Substitutions in a minibinder against a DUF1090 domain-containing protein

The target is a DUF1090 domain-containing protein, or possibly one domain of it. Its site is largely helical, mixing hydrophobic side chains with charged and polar ones.

Target sequence: MPFYRHTLLLTPVWLLLSTLAMADGARDSCDQRAQALEHDLAFARHAEDTARVNELELALDGVRSGCTGEDVLSQAESRVREGQQMVEQRQQELNEAFDEGDIGQITRKREALEVAIEVLNARIAALKVLLPSAS

Starting binder sequence: EENFEGLSEEELPQAIKMYKFKKALAAAKKSMHELRALYKERGASPAAQKLLSELEKFFKKFDKLA

Backbone model:
Amino acid sequence: MPFYRHTLLLTPVWLLLSTLAMADGARDSCDQRAQALEHDLAFARHAEDTARVNELELALDGVRSGCTGEDVLSQAESRVREGQQMVEQRQQELNEAFDEGDIGQITRKREALEVAIEVLNARIAALKVLLPSAS
Amino acid sequence: EENFEGLSEEELPQAIKMYKFKKALAAAKKSMHELRALYKERGASPAAQKLLSELEKFFKKFDKLA
């Protein structure tokens, strides 16, 4: 295997540059997810599984964007969606209580709905903090 | 004309609770409008556009209840 001499000289310099970019406190689940996806992507490329390569590249782009700020934004958007779904569930329960005419249940379901709305509002506020205003 | 003078002591606590609920809804609706304005300036991804559309439909239902 005499053909490795030229490639060996370039590889160590590239690895050294990669290590300089590492921040110790930023190596949470984002880095672990990205590394796992990179391993799966390398395997899919060796297998020439084009469909899986495309799926993994999209997933890796999503994780890398999130580790720079887009994942935080996407998570905040997801939390707002979850909050909205919770409010919709409480709304359906309140509608059922109105249909039954049960004043005690109407009161309880309205209070539960109010709490869910407060949670939704807090999640919207958290999302707004992540969005830069114009100027 | 409203029949607010006909409220019993039992009905008055219910009216106060409805007022607090309407205030919570109004605050959340205002936050949703502010969020939409920020996305209009920034641009919204397809996922964000869907989120805003679902929030609008949701608050529209509550306007009919209030």
């Amino acid at each position: 295997m005499p053909f490795y001499r030229h490639t060996l000289l370039l590889t160590p310099v590239w690895l050294l540059l990669s290590t300089l970019a590492m921040a110790d406190g930023a190596r949470d689940s984002c880095d672990q997810r990205a590394q796992a996806l990179e391993h799966d992507l390398a395997f899919a490329r060796h297998a020439e599984d084009t469909a899986r390569v495309n799926e993994l590249e999209l997933a890796l782009d999503g994780v890398r964007s999130g580790c720079t700020g887009e994942d935080v934004l996407s998570q905040a958007e997801s939390r707002v969606r979850e909050g909205q779904q919770m409010v919709e569930q409480r709304q359906q329960e309140l509608n059922e209580a109105f249909d039954e005419g049960d004043i005690g249940q109407i009161t309880r379901k309205r209070e539960a709905l109010e709490v869910a709305i407060e949670v939704l509002n807090a999640r919207i506020a958290a999302l707004k903090v992540l969005l830069p205003s114009a100027s | 004309e409203e029949n607010f003078e006909g409220l019993s002591e039992e009905e008055l606590p219910q009216a106060i609770k409805m007022y607090k609920f309407k205030k919570a809804l109004a605050a959340a609706k205002k936050s949703m409008h502010e969020l939409r304005a920020l996305y209009k300036e920034r641009g919204a991804s397809p996922a964000a556009q869907k989120l805003l559309s679902e929030l609008e439909k949701f608050f529209k239902k509550f306007d009919k209840l209030a």

The 66-residue binder meets the site with two helices. Helix 1 runs mainly along target residues Thr107 to Ser133, and helix 2 along Glu77 to Gln91. All structures and binding effects described here are computed predictions, not measurements.

If the binder carried p.Glu41Lys, would its predicted binding get stronger?

Result: No, it would stay about the same. Glu41 in helix 1 only grazes target Ser133 and Ala134, and lysine finds no lasting partner, so charge seems unimportant at this edge.

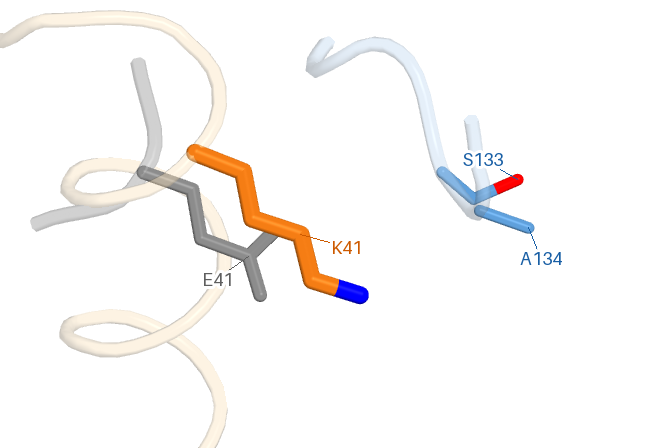
The p.Glu41Lys substitution, with the old side chain in gray, the new in orange, and target Ser133 and Ala134 in blue. In every panel, a dashed line is a polar contact in that particular model; the text follows the consensus of the predictions, so the two can differ.

What is the expected affinity change for the p.Ala48Lys variant?

Result: A decrease. Ala48 in helix 2 lightly touches target Glu77. Lysine might seem a natural partner for that acid, yet the variant has no reliably modelled bound position. Perhaps the long side chain lacks room.

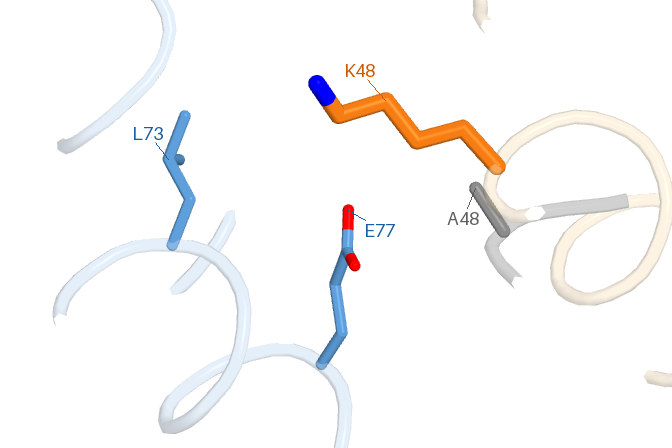
The p.Ala48Lys substitution near target Leu73 and Glu77.

Is the interaction likely to be reinforced by p.Lys17Ser?

Result: Yes, a large gain is predicted, and this becomes the running best. Lys17 in helix 1 rests against target Thr107 and forms a salt bridge with Glu111. Serine only brushes these and Arg110, while binder Gln14 gains packing against target Ile103. Removing a long, positive side chain near Arg110 may relieve crowding or repulsion that outweighs the salt bridge.

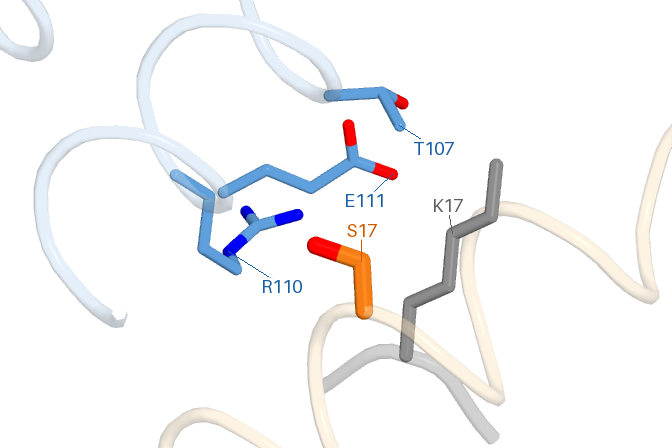
The p.Lys17Ser substitution beside target Thr107, Arg110 and Glu111.

With p.Ala47Tyr/p.Leu51Trp, would modelled binding get stronger?

Result: No, it would weaken greatly. In helix 2, Trp51 keeps leucine's contacts with target Glu77, Val80 and Arg81 and adds Leu127, while Tyr47 holds no stable contact. However, binder Leu55 loses target Val80, and binder Gln14 loses Ile103. The added bulk may shift the binder, though neither substitution is tested alone.

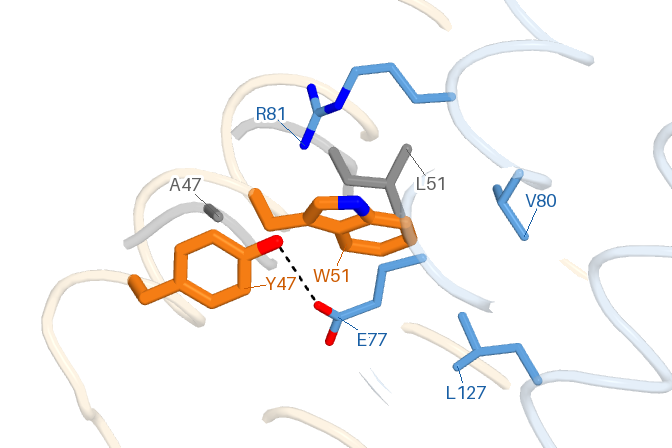
The p.Ala47Tyr/p.Leu51Trp substitutions with target Glu77, Val80, Arg81 and Leu127.

What affinity change is expected for p.Phe21Met/p.Arg42Val?

Result: None to speak of. In helix 1, Met21 keeps phenylalanine's packing against target Arg110 and Leu113 but loses Ile117, and position 42 trades target Leu131 for Pro132. Binder Ser17 gains a hydrogen bond to Arg110, so small gains and losses may cancel.

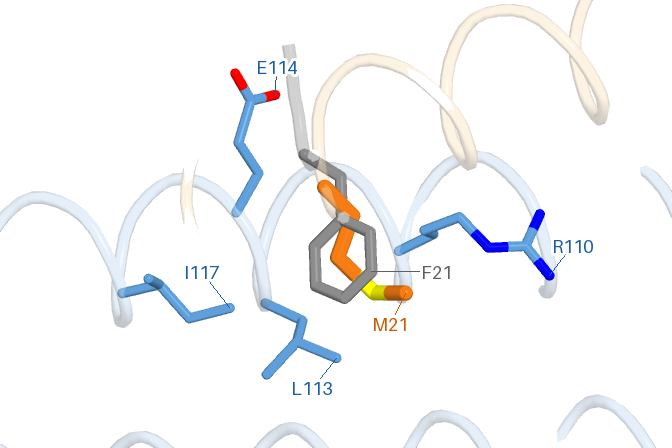
The p.Phe21Met substitution among target Arg110, Leu113, Glu114 and Ile117.

Is p.Phe62Leu likely to reinforce the interaction?

Result: Yes, reinforcement is predicted, and it joins Ser17 in the running best. Phe62 in helix 2 lies against target Gln91, whereas leucine also reaches Val87 and Ile117. Binder Phe59 now meets target Leu120, and binder Ser17 hydrogen-bonds to Arg110. The smaller, branched side chain seems to fit this hydrophobic patch better than a flat ring.

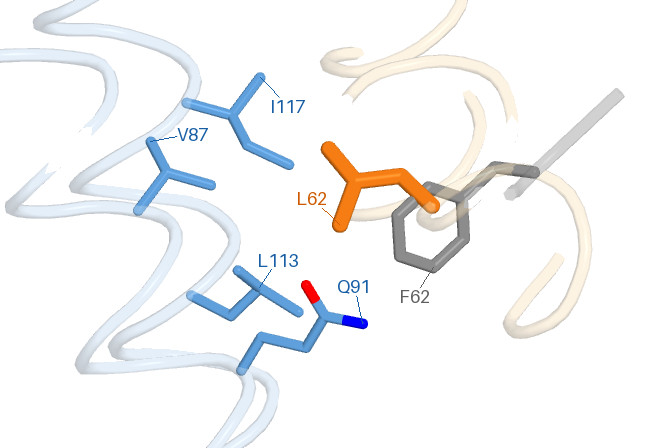
The p.Phe62Leu substitution among target Val87, Gln91, Leu113 and Ile117.

If the binder carried p.Lys20Arg/p.Phe58Tyr, would computed binding get stronger?

Result: No, it would stay about the same. Arg20 in helix 1 leans on target Glu114 as lysine does. Tyr58 in helix 2 keeps target Val87 and Glu88, gives up Gln84 and hydrogen-bonds to Gln91, apparently an even exchange.

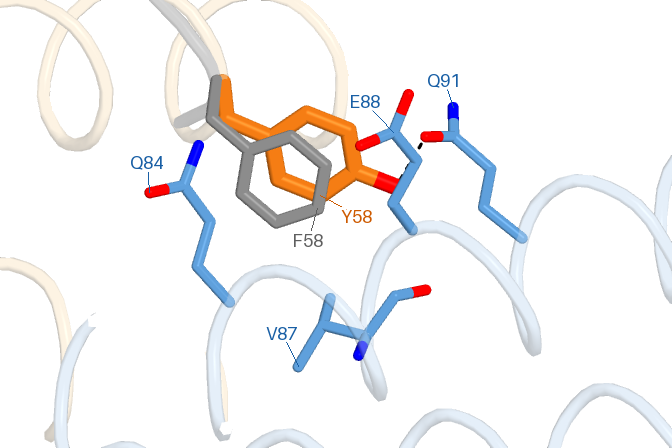
The p.Phe58Tyr substitution beside target Gln84, Val87, Glu88 and Gln91.

What is the expected affinity change for p.Leu51Glu/p.Phe59Val?

Result: A large decrease, with no dependable model of the complex. Glutamate puts a negative charge where binder Leu51 meets target Val80, Arg81 and the acidic Glu77. Valine shortens the side chain at binder position 59, which otherwise reaches target Leu120. Either change could be responsible.

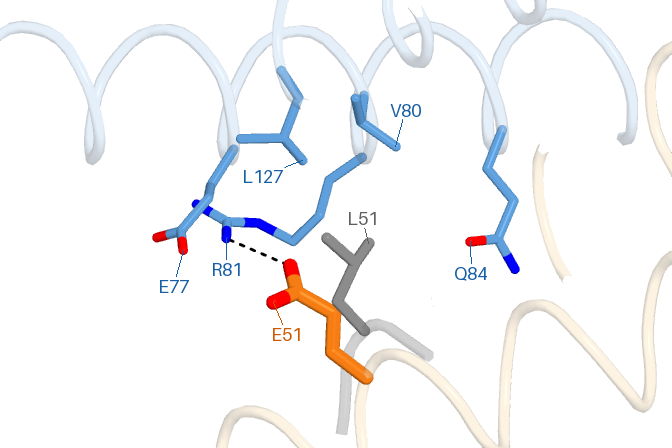
The p.Leu51Glu substitution near target Glu77, Val80 and Arg81.

Is the interaction likely to be reinforced by p.Tyr39Arg?

Result: No, it is predicted to be severely undermined. Tyr39 in helix 1 hydrogen-bonds to target Glu77 and packs against Leu131. With arginine, the binder cannot be placed with confidence, suggesting that a complementary charge cannot replace the ring and its hydroxyl.

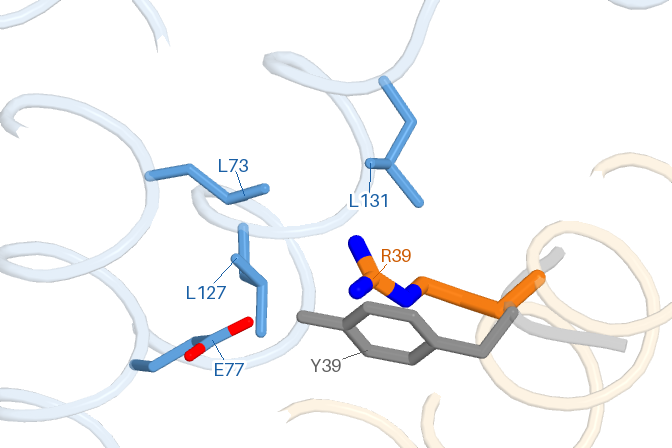
The p.Tyr39Arg substitution near target Leu73, Glu77, Leu127 and Leu131.

Would p.Gln14Arg/p.Phe21Ser make predicted binding stronger?

Result: No, it would weaken sharply. Arg14 in helix 1 leaves target Ile103 for Phe98 and a salt bridge with Asp99. Ser21 loses target Ile117 and scarcely reaches Arg110 and Leu113, while binder Lys20 ends up near the like-charged Arg110. Lost hydrophobic packing is a plausible cause, but the two effects cannot be separated.

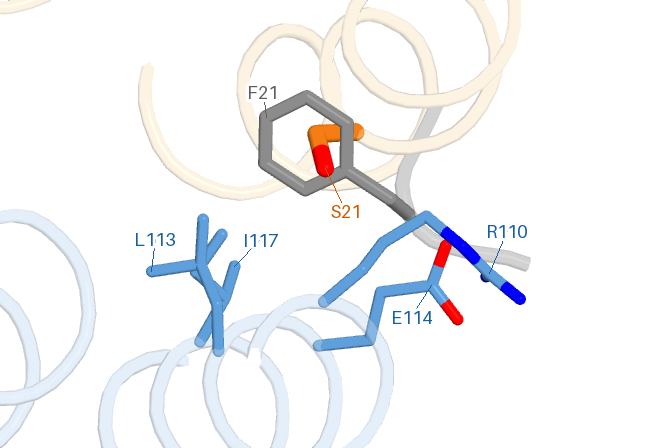
The p.Phe21Ser substitution among target Arg110, Leu113, Glu114 and Ile117.

What affinity change is expected for p.Ala24Trp/p.Phe59Val?

Result: A large decrease, and the bound arrangement becomes uncertain. Ala24 in helix 1 sits against target Ile117, where tryptophan may not fit. Yet binder Val59 has now appeared in two much poorer variants, so it is also suspect.

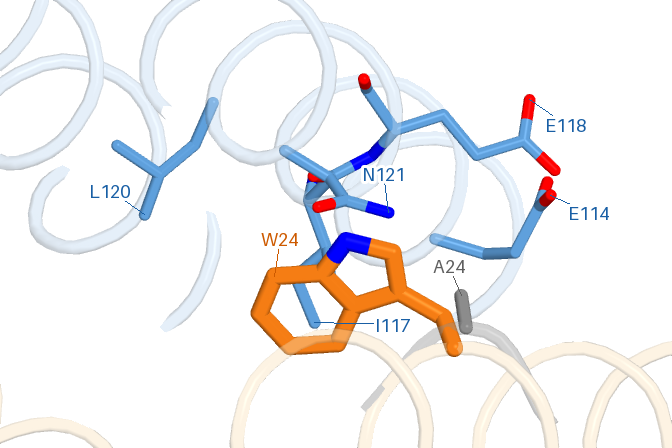
The p.Ala24Trp substitution, laid onto the earlier design's pose, near target Glu114, Ile117, Glu118, Leu120 and Asn121.

Is p.Ala27Arg/p.Tyr39His likely to reinforce the interaction?

Result: No, it is predicted to undermine it. Arg27 in helix 1 gains a salt bridge with target Glu118. His39 keeps target Leu131 but loses the hydrogen bond to Glu77, perhaps because it is shorter than tyrosine. That loss may outweigh the new bridge.

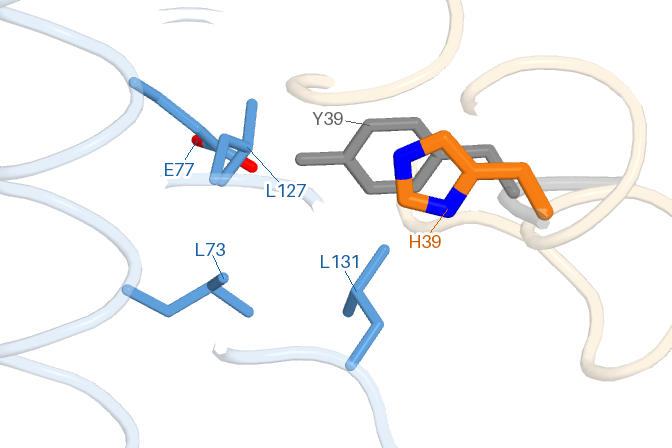
The p.Tyr39His substitution near target Leu73, Glu77, Leu127 and Leu131.

If the binder carried p.Met32Phe/p.Phe58Thr, would modelled binding get stronger?

Result: Yes, it would, and both substitutions enter the running best. Thr58 still packs against target Val87 and Glu88 and adds hydrogen bonds to Gln84 and Glu88, so a small hydroxyl side chain seems to suit these polar neighbours. Binder Lys61 gains a backbone hydrogen bond with target Gln91 and binder Tyr39 reaches Leu127, although binder Ser17 and Met18 lose their hold on Arg110. Position 32 in helix 1 only skims target Ile124 either way. The contacts point toward threonine, but the gain belongs to the pair.

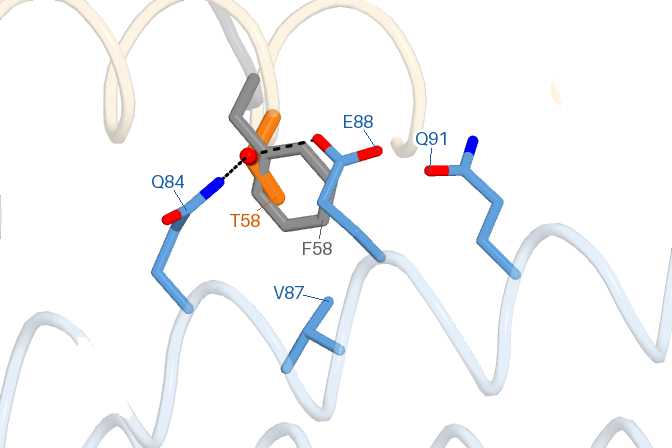
The p.Phe58Thr substitution beside target Gln84, Val87, Glu88 and Gln91.

What is the expected affinity change for p.Ala48Gly?

Result: None to speak of. Glycine, like alanine, just grazes target Glu77. Together with the lysine variant, this suggests that small residues suit the position.

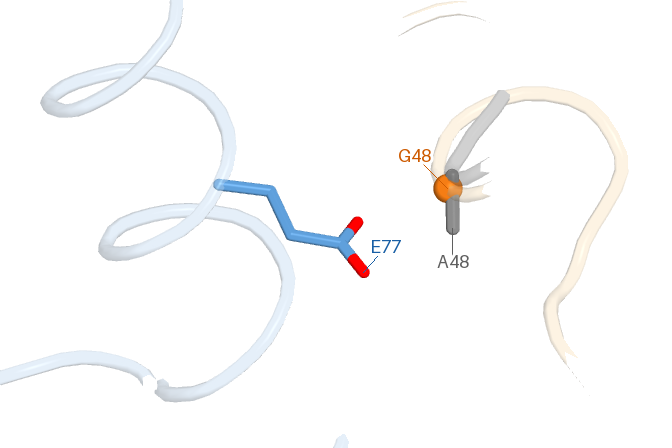
The p.Ala48Gly substitution near target Glu77.

Is the interaction likely to be reinforced by p.Glu54Asp/p.Leu62Pro?

Result: No, weakening is predicted. Asp54 in helix 2 gains a salt bridge with target Arg81, but Pro62 loses Val87, Leu113 and Ile117 and hardly reaches Gln91. That lost packing, along with proline's tendency to disrupt helices, may explain the pair's outcome.

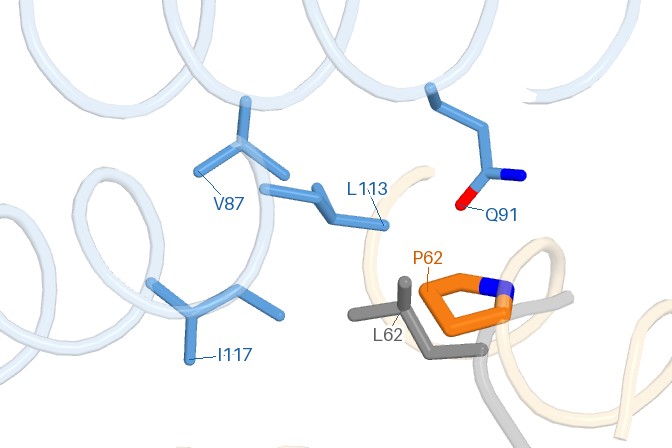
The p.Leu62Pro substitution among target Val87, Gln91, Leu113 and Ile117.

Would p.Phe32Leu make computed binding stronger?

Result: No, it would stay about the same, and Phe32 is kept. Its light touch on target Ile124 disappears with leucine, which suggests that the ring is not essential.

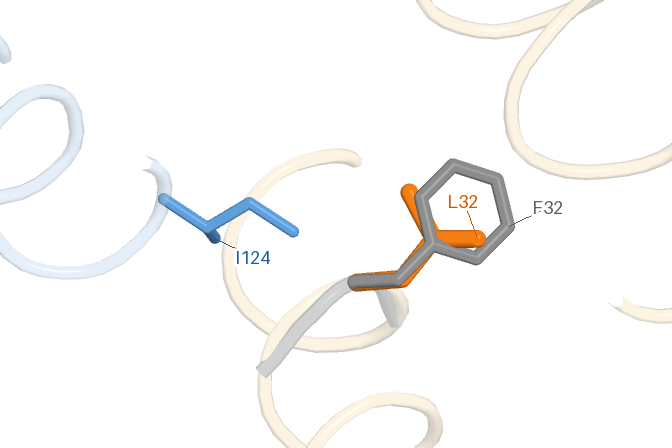
The p.Phe32Leu substitution near target Ile124.

The best design overall carries p.Lys17Ser/p.Met32Phe/p.Phe58Thr/p.Phe62Leu. It is predicted to bind far better than the start, with a confidently modelled interface.

Final binder sequence: EENFEGLSEEELPQAISMYKFKKALAAAKKSFHELRALYKERGASPAAQKLLSELEKTFKKLDKLA

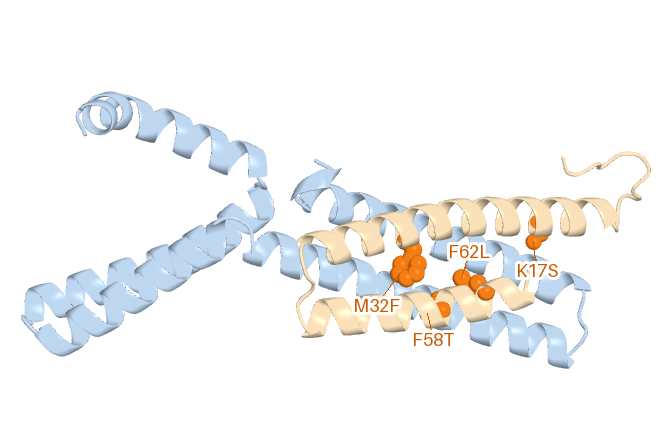
The final complex, with the target in pale blue, the binder in pale orange and side chains that differ from the start as orange spheres.

What does this target want from a binder?

The predictions favor well-fitted hydrophobic side chains: binder Leu62 against target Val87, Leu113 and Ile117, Leu51 against Val80, and phenylalanine or possibly methionine at 21 against Leu113. Binder Leu35, Leu38 and Leu55 extend this packing but are not varied. Among polar contacts, they favor binder Tyr39 bonding to target Glu77 and, tested alongside Phe32, Thr58 bonding to Gln84 and Glu88. They also favor small residues at binder positions 17 and 48, and perhaps 24.

In the binder, the predictions disfavor lysine at 17 or 48 and arginine at 39. Paired substitutions also caution against tryptophan or glutamate at 51, serine at 21, histidine at 39, valine at 59 and proline at 62. A new salt bridge does not rescue predicted binding in any variant that also gives up packing or the Tyr39 hydrogen bond.